# Designing a minibinder against exosome component RRP4

The binder covered a surface of RRP4, a subunit of the RNA exosome, made up of the target's N-terminal strand, the edge of a second strand, and the helices and loops nearby. All structures and outcomes described here are unverified computational predictions, not measurements.

Target sequence: MSLEIAGPSNFKELDIVATERRVPENKLIVPGAKVTSNPDFMRGHGTYMRDDNLIASVAGTVEQVNKLVSVRPLKSRYNGEIGDVVIGRVTEVQQKRWKVETNSRLNSTLLLSSVNLPGGELRRKSVEDERMMREYLKEGDLISAEVQKVHSDGQLSLHTRNLRYGKLSQGTLVKISPYLVKRRKSHFHTLPYGVSVIFGCNGYIWIAPVASEEQNMTGGYSQNLEEVIPMKIRTVIARVANCVNILAMHHIPLYDTTVVLAYDASLNSEIKDLLKLESSANIATEVALQLEKNC

Starting binder, 79 residues: SEERDLAYKVVEQNLEYKGLSLKVFVKQKGEDIKLLLDYDEDVDKELFKEALIEVLKFNVPEEYVEVLADIVLERFFEN

The binder's first strand paired through backbone hydrogen bonds with target Gly171 and Leu173, and its third strand with target Ser2, Glu4 and Ala6. Binder Glu12 and Glu54 formed salt bridges with target Arg89 and Arg234, respectively. Each step substituted binder residues in the template, meaning the best design so far.

## 1. p.Glu16Phe

Binder Glu16, in the first strand, lay against target Gln170 and Leu225, with a backbone hydrogen bond to Gln170. Per the model, binding after p.Glu16Phe moved sharply upward, and the variant became the template.

Phe16 kept those contacts and added target Ser169, Gln223 and Asn224, while binder Gly19 gained a backbone hydrogen bond to target Glu226. The broad ring probably filled the space between two target loops better than a flexible, charged side chain.

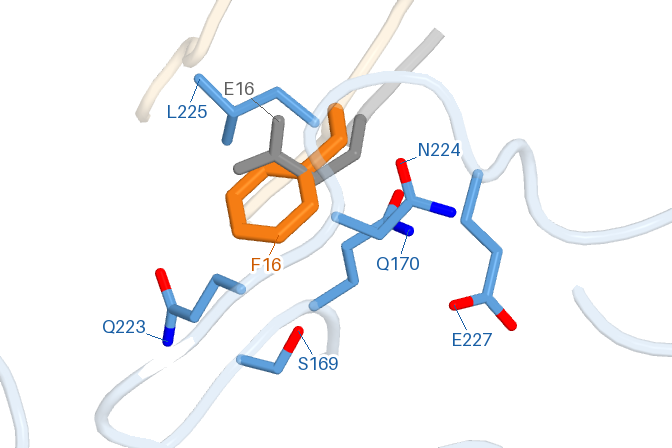
p.Glu16Phe beside target Ser169, Gln170 and Gln223 to Leu225, with the old side chain gray, the new one orange and target residues blue. Here and below, any dashes link polar atoms that lie close in one sampled model; a bond that most other predictions lack is treated as absent in the text.

## 2. p.Asn14Phe + p.Leu15Ile + p.Glu31Asn + p.Leu56Ile

In the first strand, Asn14 paired with target Gly171 and touched Trp206, while Leu15 grazed target Gln170 and Arg234. Loop residue Glu31 had no stable partner, and first-helix Leu56 brushed target Ile5. Carrying these substitutions, the binder was predicted to attach far less firmly.

It could not be placed reliably on the target, so no single cause could be identified.

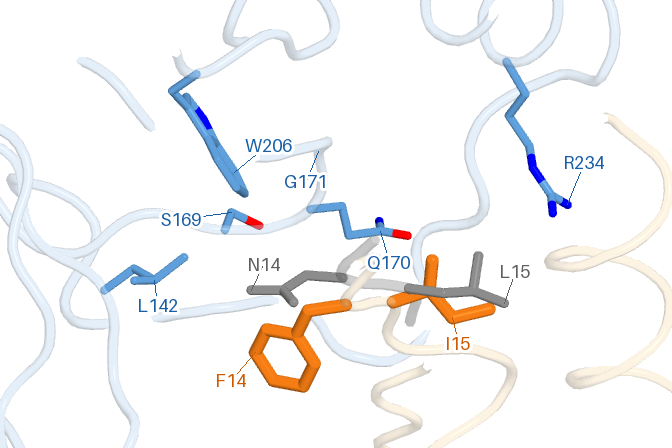
p.Asn14Phe and p.Leu15Ile overlaid on the template's pose, near target Gln170, Trp206 and Arg234.

## 3. p.Lys9Gly + p.Val10Asp + p.Asn14Gln

Along the first strand, Lys9 rested against target Leu275, Val10 grazed target Lys175, and Asn14 met target Gly171 and Trp206. The modelled complex was looser than with the template.

Gln14 kept the strand pairing and hydrogen-bonded to the backbone of target Leu168 and Ser169, but left Trp206. Gly9 and Asp10 made only faint contacts. The binder shifted, separating its Ala7 from target Leu275 and its Phe16 from target Asn224. Lost packing may have outweighed the new bonds.

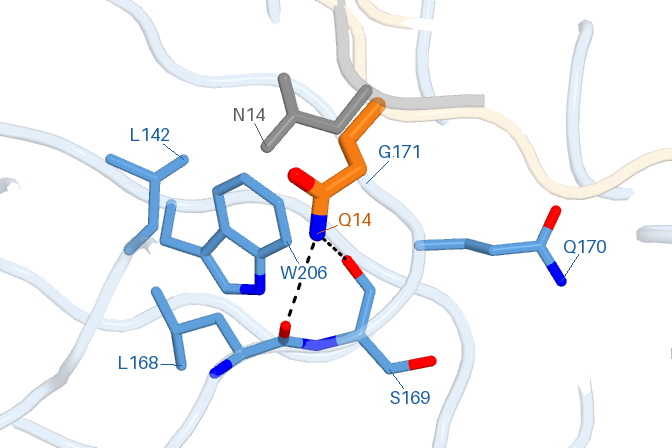
p.Asn14Gln near target Leu168, Ser169, Gly171 and Trp206.

## 4. p.Leu6Thr + p.Tyr17Met + p.Val55Ser + p.Leu68Val

First-strand Tyr17 brushed target Leu225, while loop residue Leu6 and helical Val55 and Leu68 had no lasting target contact. The combined change hurt predicted binding badly.

No dependable arrangement emerged. Smaller or more polar helix residues may have weakened the binder's own core.

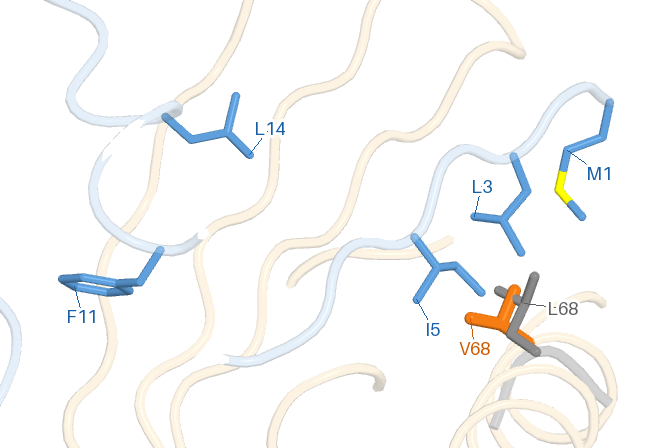
p.Leu68Val with target Met1, Leu3 and Ile5.

## 5. p.Val10Ile + p.Tyr64Arg + p.Arg75Glu

Val10 lightly touched target Lys175, and second-helix Tyr64 and Arg75 had no consistent target partners. With these substitutions, predicted affinity was roughly maintained, and the template stayed.

Ile10 reached target Ala18, Arg64 grazed target Met1, and Glu75 stayed clear. The altered charges were probably tolerated because they lay at the interface's margin.

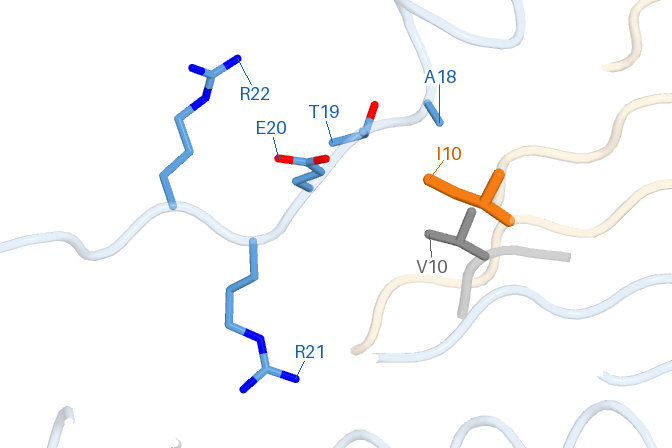
p.Val10Ile beside target Ala18 to Arg22.

## 6. p.Asn14His

Asn14 joined the backbone of target Gly171 and leaned against Trp206. Engineered into the template, p.Asn14His greatly loosened predicted binding.

The binder's position became uncertain. The larger ring may have been hard to accommodate in this template, though no contacts were available to confirm that.

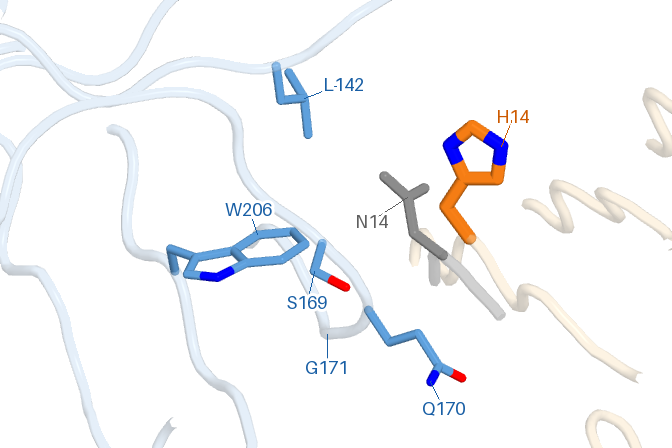
p.Asn14His overlaid on the template's pose, near target Leu142, Gly171 and Trp206.

## 7. p.Ala7Val + p.Phe16Asp + p.Gly19Lys

Loop residue Ala7 touched target Leu275, Phe16 sat between two target loops, and the Gly19 backbone bonded to target Leu225 and Glu226. Per the model, binding moved steeply downward.

No trustworthy placement was found. Losing the ring gained in step 1 was a plausible cause, although replacing glycine could also have strained the binder's loop.

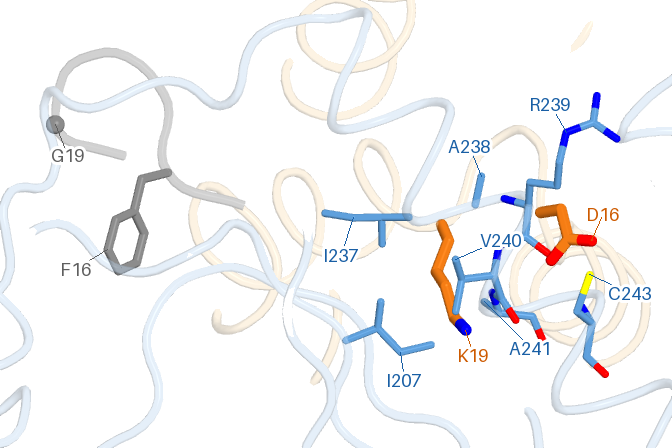
p.Phe16Asp and p.Gly19Lys overlaid on the template's pose, with target Ile207 and Ile237 to Ala241.

## 8. p.Tyr64His

Second-helix Tyr64 had no persistent contact with the target. Carrying p.Tyr64His, the binder was expected to attach about as firmly, and the substitution was not kept.

His64 settled against target Met1, a contact at the chain's end that apparently added little.

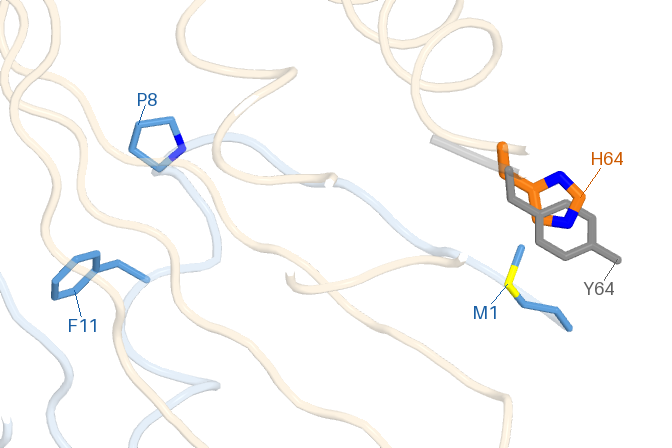
p.Tyr64His with target Met1, Pro8 and Phe11.

## 9. p.Asp5Asn + p.Lys9Glu + p.Glu12Gln + p.Val55Ile

Loop residue Asp5 grazed target Leu277, Lys9 touched target Leu275, and Val55 had no regular partner. Glu12 formed a salt bridge with target Arg89 and paired with Leu173. The predicted complex was far looser than with the template.

Its geometry was unresolved. Neutral glutamine cannot form a salt bridge, which may have mattered, as may the charge reversal at binder position 9.

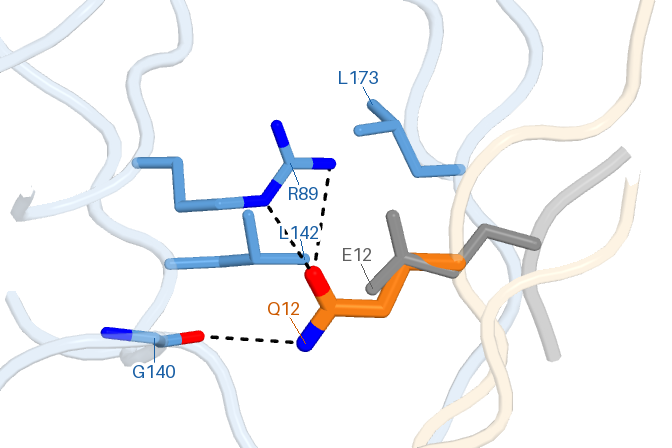
p.Glu12Gln near target Arg89 and Leu173.

## 10. p.Leu35Met

Third-strand Leu35 paired with target Glu4 and nestled against Ile5. The p.Leu35Met change severely hurt computed binding.

The model could not settle on a placement. Since both side chains are hydrophobic, leucine's branched shape probably mattered, either against the target or within the binder.

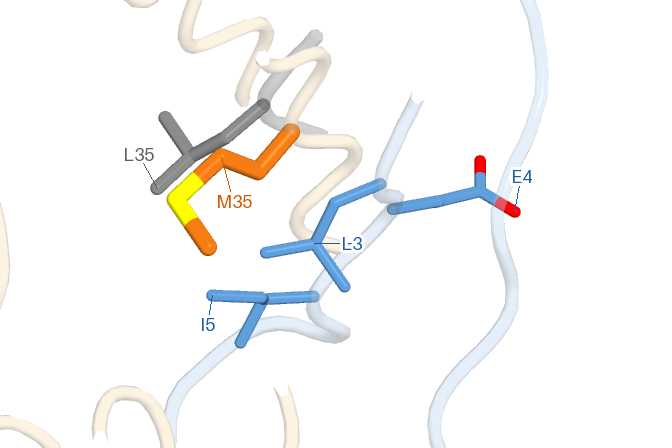
p.Leu35Met overlaid on the template's pose, beside target Leu3, Glu4 and Ile5.

## 11. p.Leu15Ala

First-strand Leu15 made only glancing contact with target Gln170 and Arg234. After p.Leu15Ala, predicted affinity worsened greatly.

No reliable complex emerged. Such faint contacts did not explain the loss; the leucine may instead have braced the binder's strand.

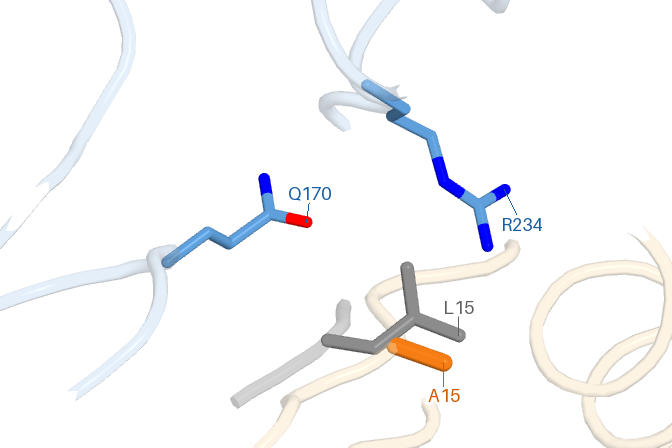
p.Leu15Ala overlaid on the template's pose, near target Gln170 and Arg234.

## 12. p.Glu12Phe + p.Lys34Tyr + p.Leu35Tyr

Glu12 and third-strand Lys34 formed salt bridges with target Arg89 and Glu4, respectively, and Leu35 lay against target Ile5. Engineered into the template, these substitutions drastically loosened predicted binding.

New contacts could not be assigned. Removing both charge pairs and crowding binder position 35 were all plausible contributors.

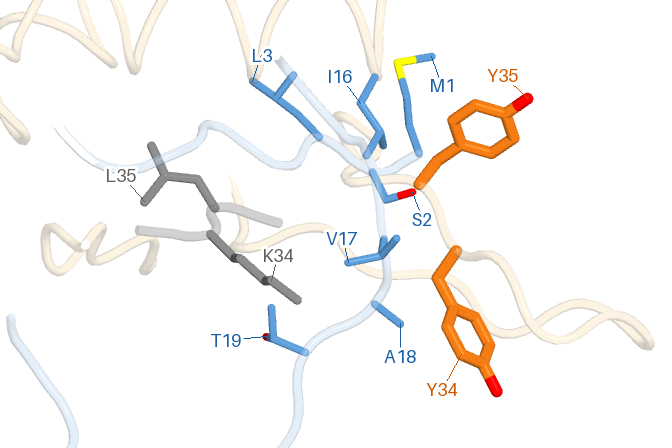
p.Lys34Tyr and p.Leu35Tyr overlaid on the template's pose, with target Met1 to Leu3 and Ile16 to Thr19.

## 13. p.Glu31Met + p.Leu36Ala + p.Glu54Gln

Glu31 and third-strand Leu36 lacked stable target contacts in this template, whereas first-helix Glu54 bridged to target Arg234. Per the model, binding moved far downward.

The binder had no well-defined position. The missing charge pair was one candidate cause, and alanine's weak preference for strands another.

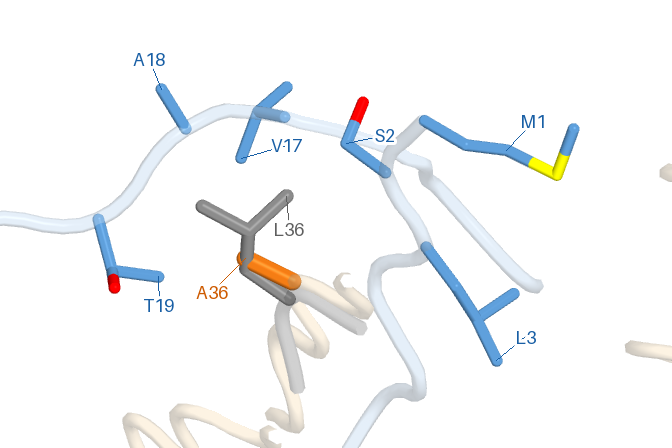
p.Leu36Ala overlaid on the template's pose, with target Met1 to Leu3 and Val17 to Thr19.

## 14. p.Val72Phe

Second-helix Val72 rested against target Ile5. Carrying p.Val72Phe, the binder was predicted to attach much less firmly.

It could not be positioned with confidence. The ring was probably too large for the space between the binder's helix and the target's strand.

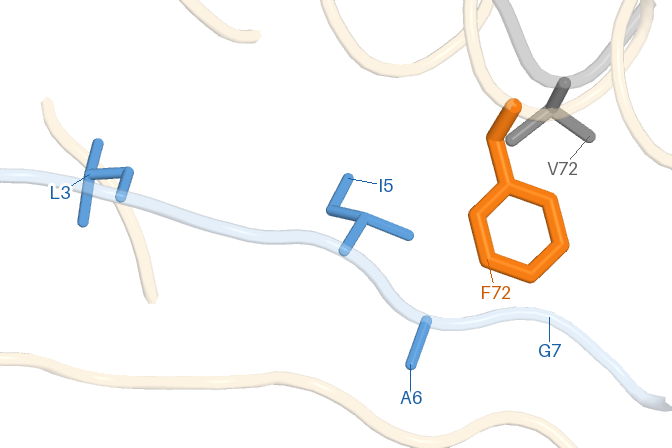
p.Val72Phe near target Leu3, Ile5, Ala6 and Gly7.

## 15. p.Asn14His + p.Phe25Leu + p.Leu37Ile

Asn14 contacted target Gly171 and Trp206, second-strand Phe25 skimmed target Arg89, and third-strand Leu37 had no firm partner. The modelled complex was tighter, and this variant became the template.

His14 kept the old contacts and added target Leu142. Leu25 met target Phe11 and Leu14, and Ile37 paired with the backbone of target Ala6. Binder Glu12 gained packing against target Phe11 and Leu173, as did binder Lys27 against target Ile16.

Histidine alone had fared very poorly in step 6, so its effect evidently depended on one or both companions. They may have reseated the sheet in a way that accommodated the ring.

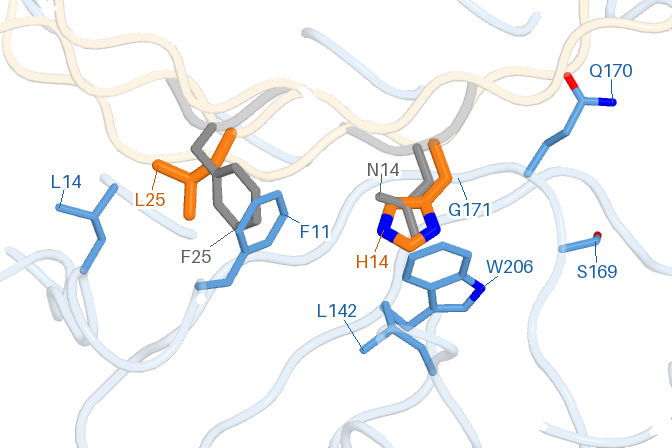
p.Asn14His and p.Phe25Leu with target Phe11, Leu14, Leu142 and Trp206.

## 16. p.Gln13Asp + p.Leu36Val + p.Val72Ala + p.Arg75Tyr

First-strand Gln13 grazed target Gly171 and Thr172, and Leu36 now touched target Ala6, Phe11 and Leu14. Val72 lay against target Ile5, whose backbone hydrogen-bonded with binder Arg75. The combined change helped predicted binding and was carried forward.

Asp13 hydrogen-bonded to target Thr172, and Val36 added target Asn10. Ala72 nearly lost target Ile5, but Tyr75 covered target Ile5 and Ala6, and binder Ile71 also reached Ile5. Binder Asp32 and Glu54 gained hydrogen bonds to target Ser2 and Arg234, respectively, while binder Phe76 lost target Ala6. The small alanine may have let the helix repack, but no substitution could be credited individually.

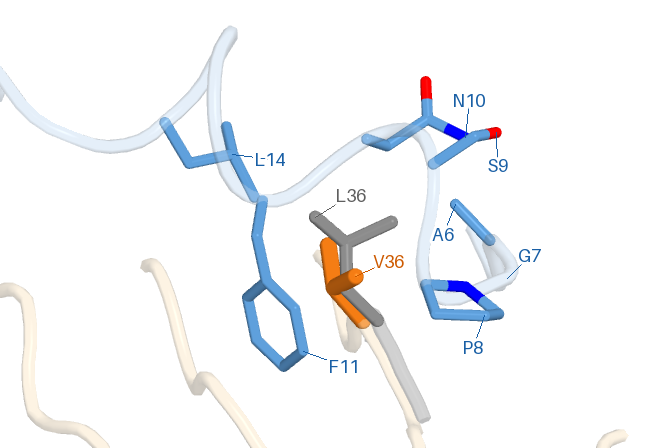
p.Leu36Val beside target Ala6, Asn10, Phe11 and Leu14.

## What RRP4 wants from a binder

The best design came from step 16 and combined the substitutions of steps 1, 15 and 16. Its predicted binding was far better than the starting binder's, with a confidently modelled interface.

Final sequence: SEERDLAYKVVEDHLFYKGLSLKVLVKQKGEDIKLVIDYDEDVDKELFKEALIEVLKFNVPEEYVEVLADIALEYFFEN

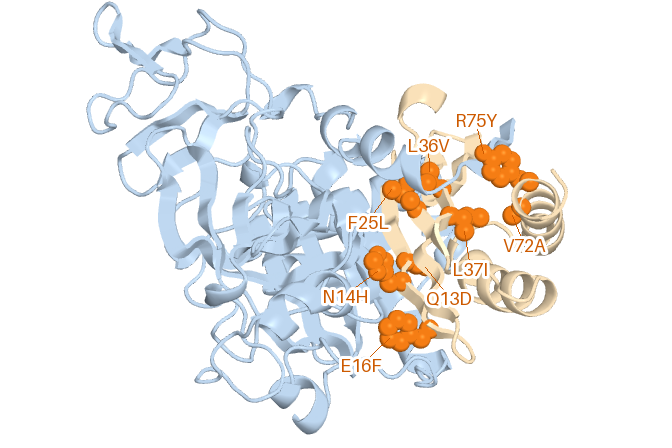
The final complex, with the target pale blue, the binder pale orange and side chains that differ from the start as orange spheres.

The predictions favored backbone pairing along both target strands, with acidic binder residues 12 and 54 facing target Arg89 and Arg234, and binder Lys34 facing target Glu4. The clearest single gain was an aromatic ring at binder position 16, between the target loops bearing Gln170 and Leu225.

They also favored hydrophobic cover: binder Leu25 and Val36 against target Phe11 and Leu14, binder Leu35, Ile71 and Tyr75 around target Ile5, and binder Phe58 on the target helix bearing Met231. Binder Asp13 and His14, like the new residues at 25, 36, 37, 72 and 75, were supported only in combination.

The predictions argued against trimming binder Leu15 to alanine, replacing Leu35 even with methionine, placing a bulky ring at 72, or enlarging position 14 in isolation. Variants that removed the salt bridges also fared poorly, though always alongside other substitutions.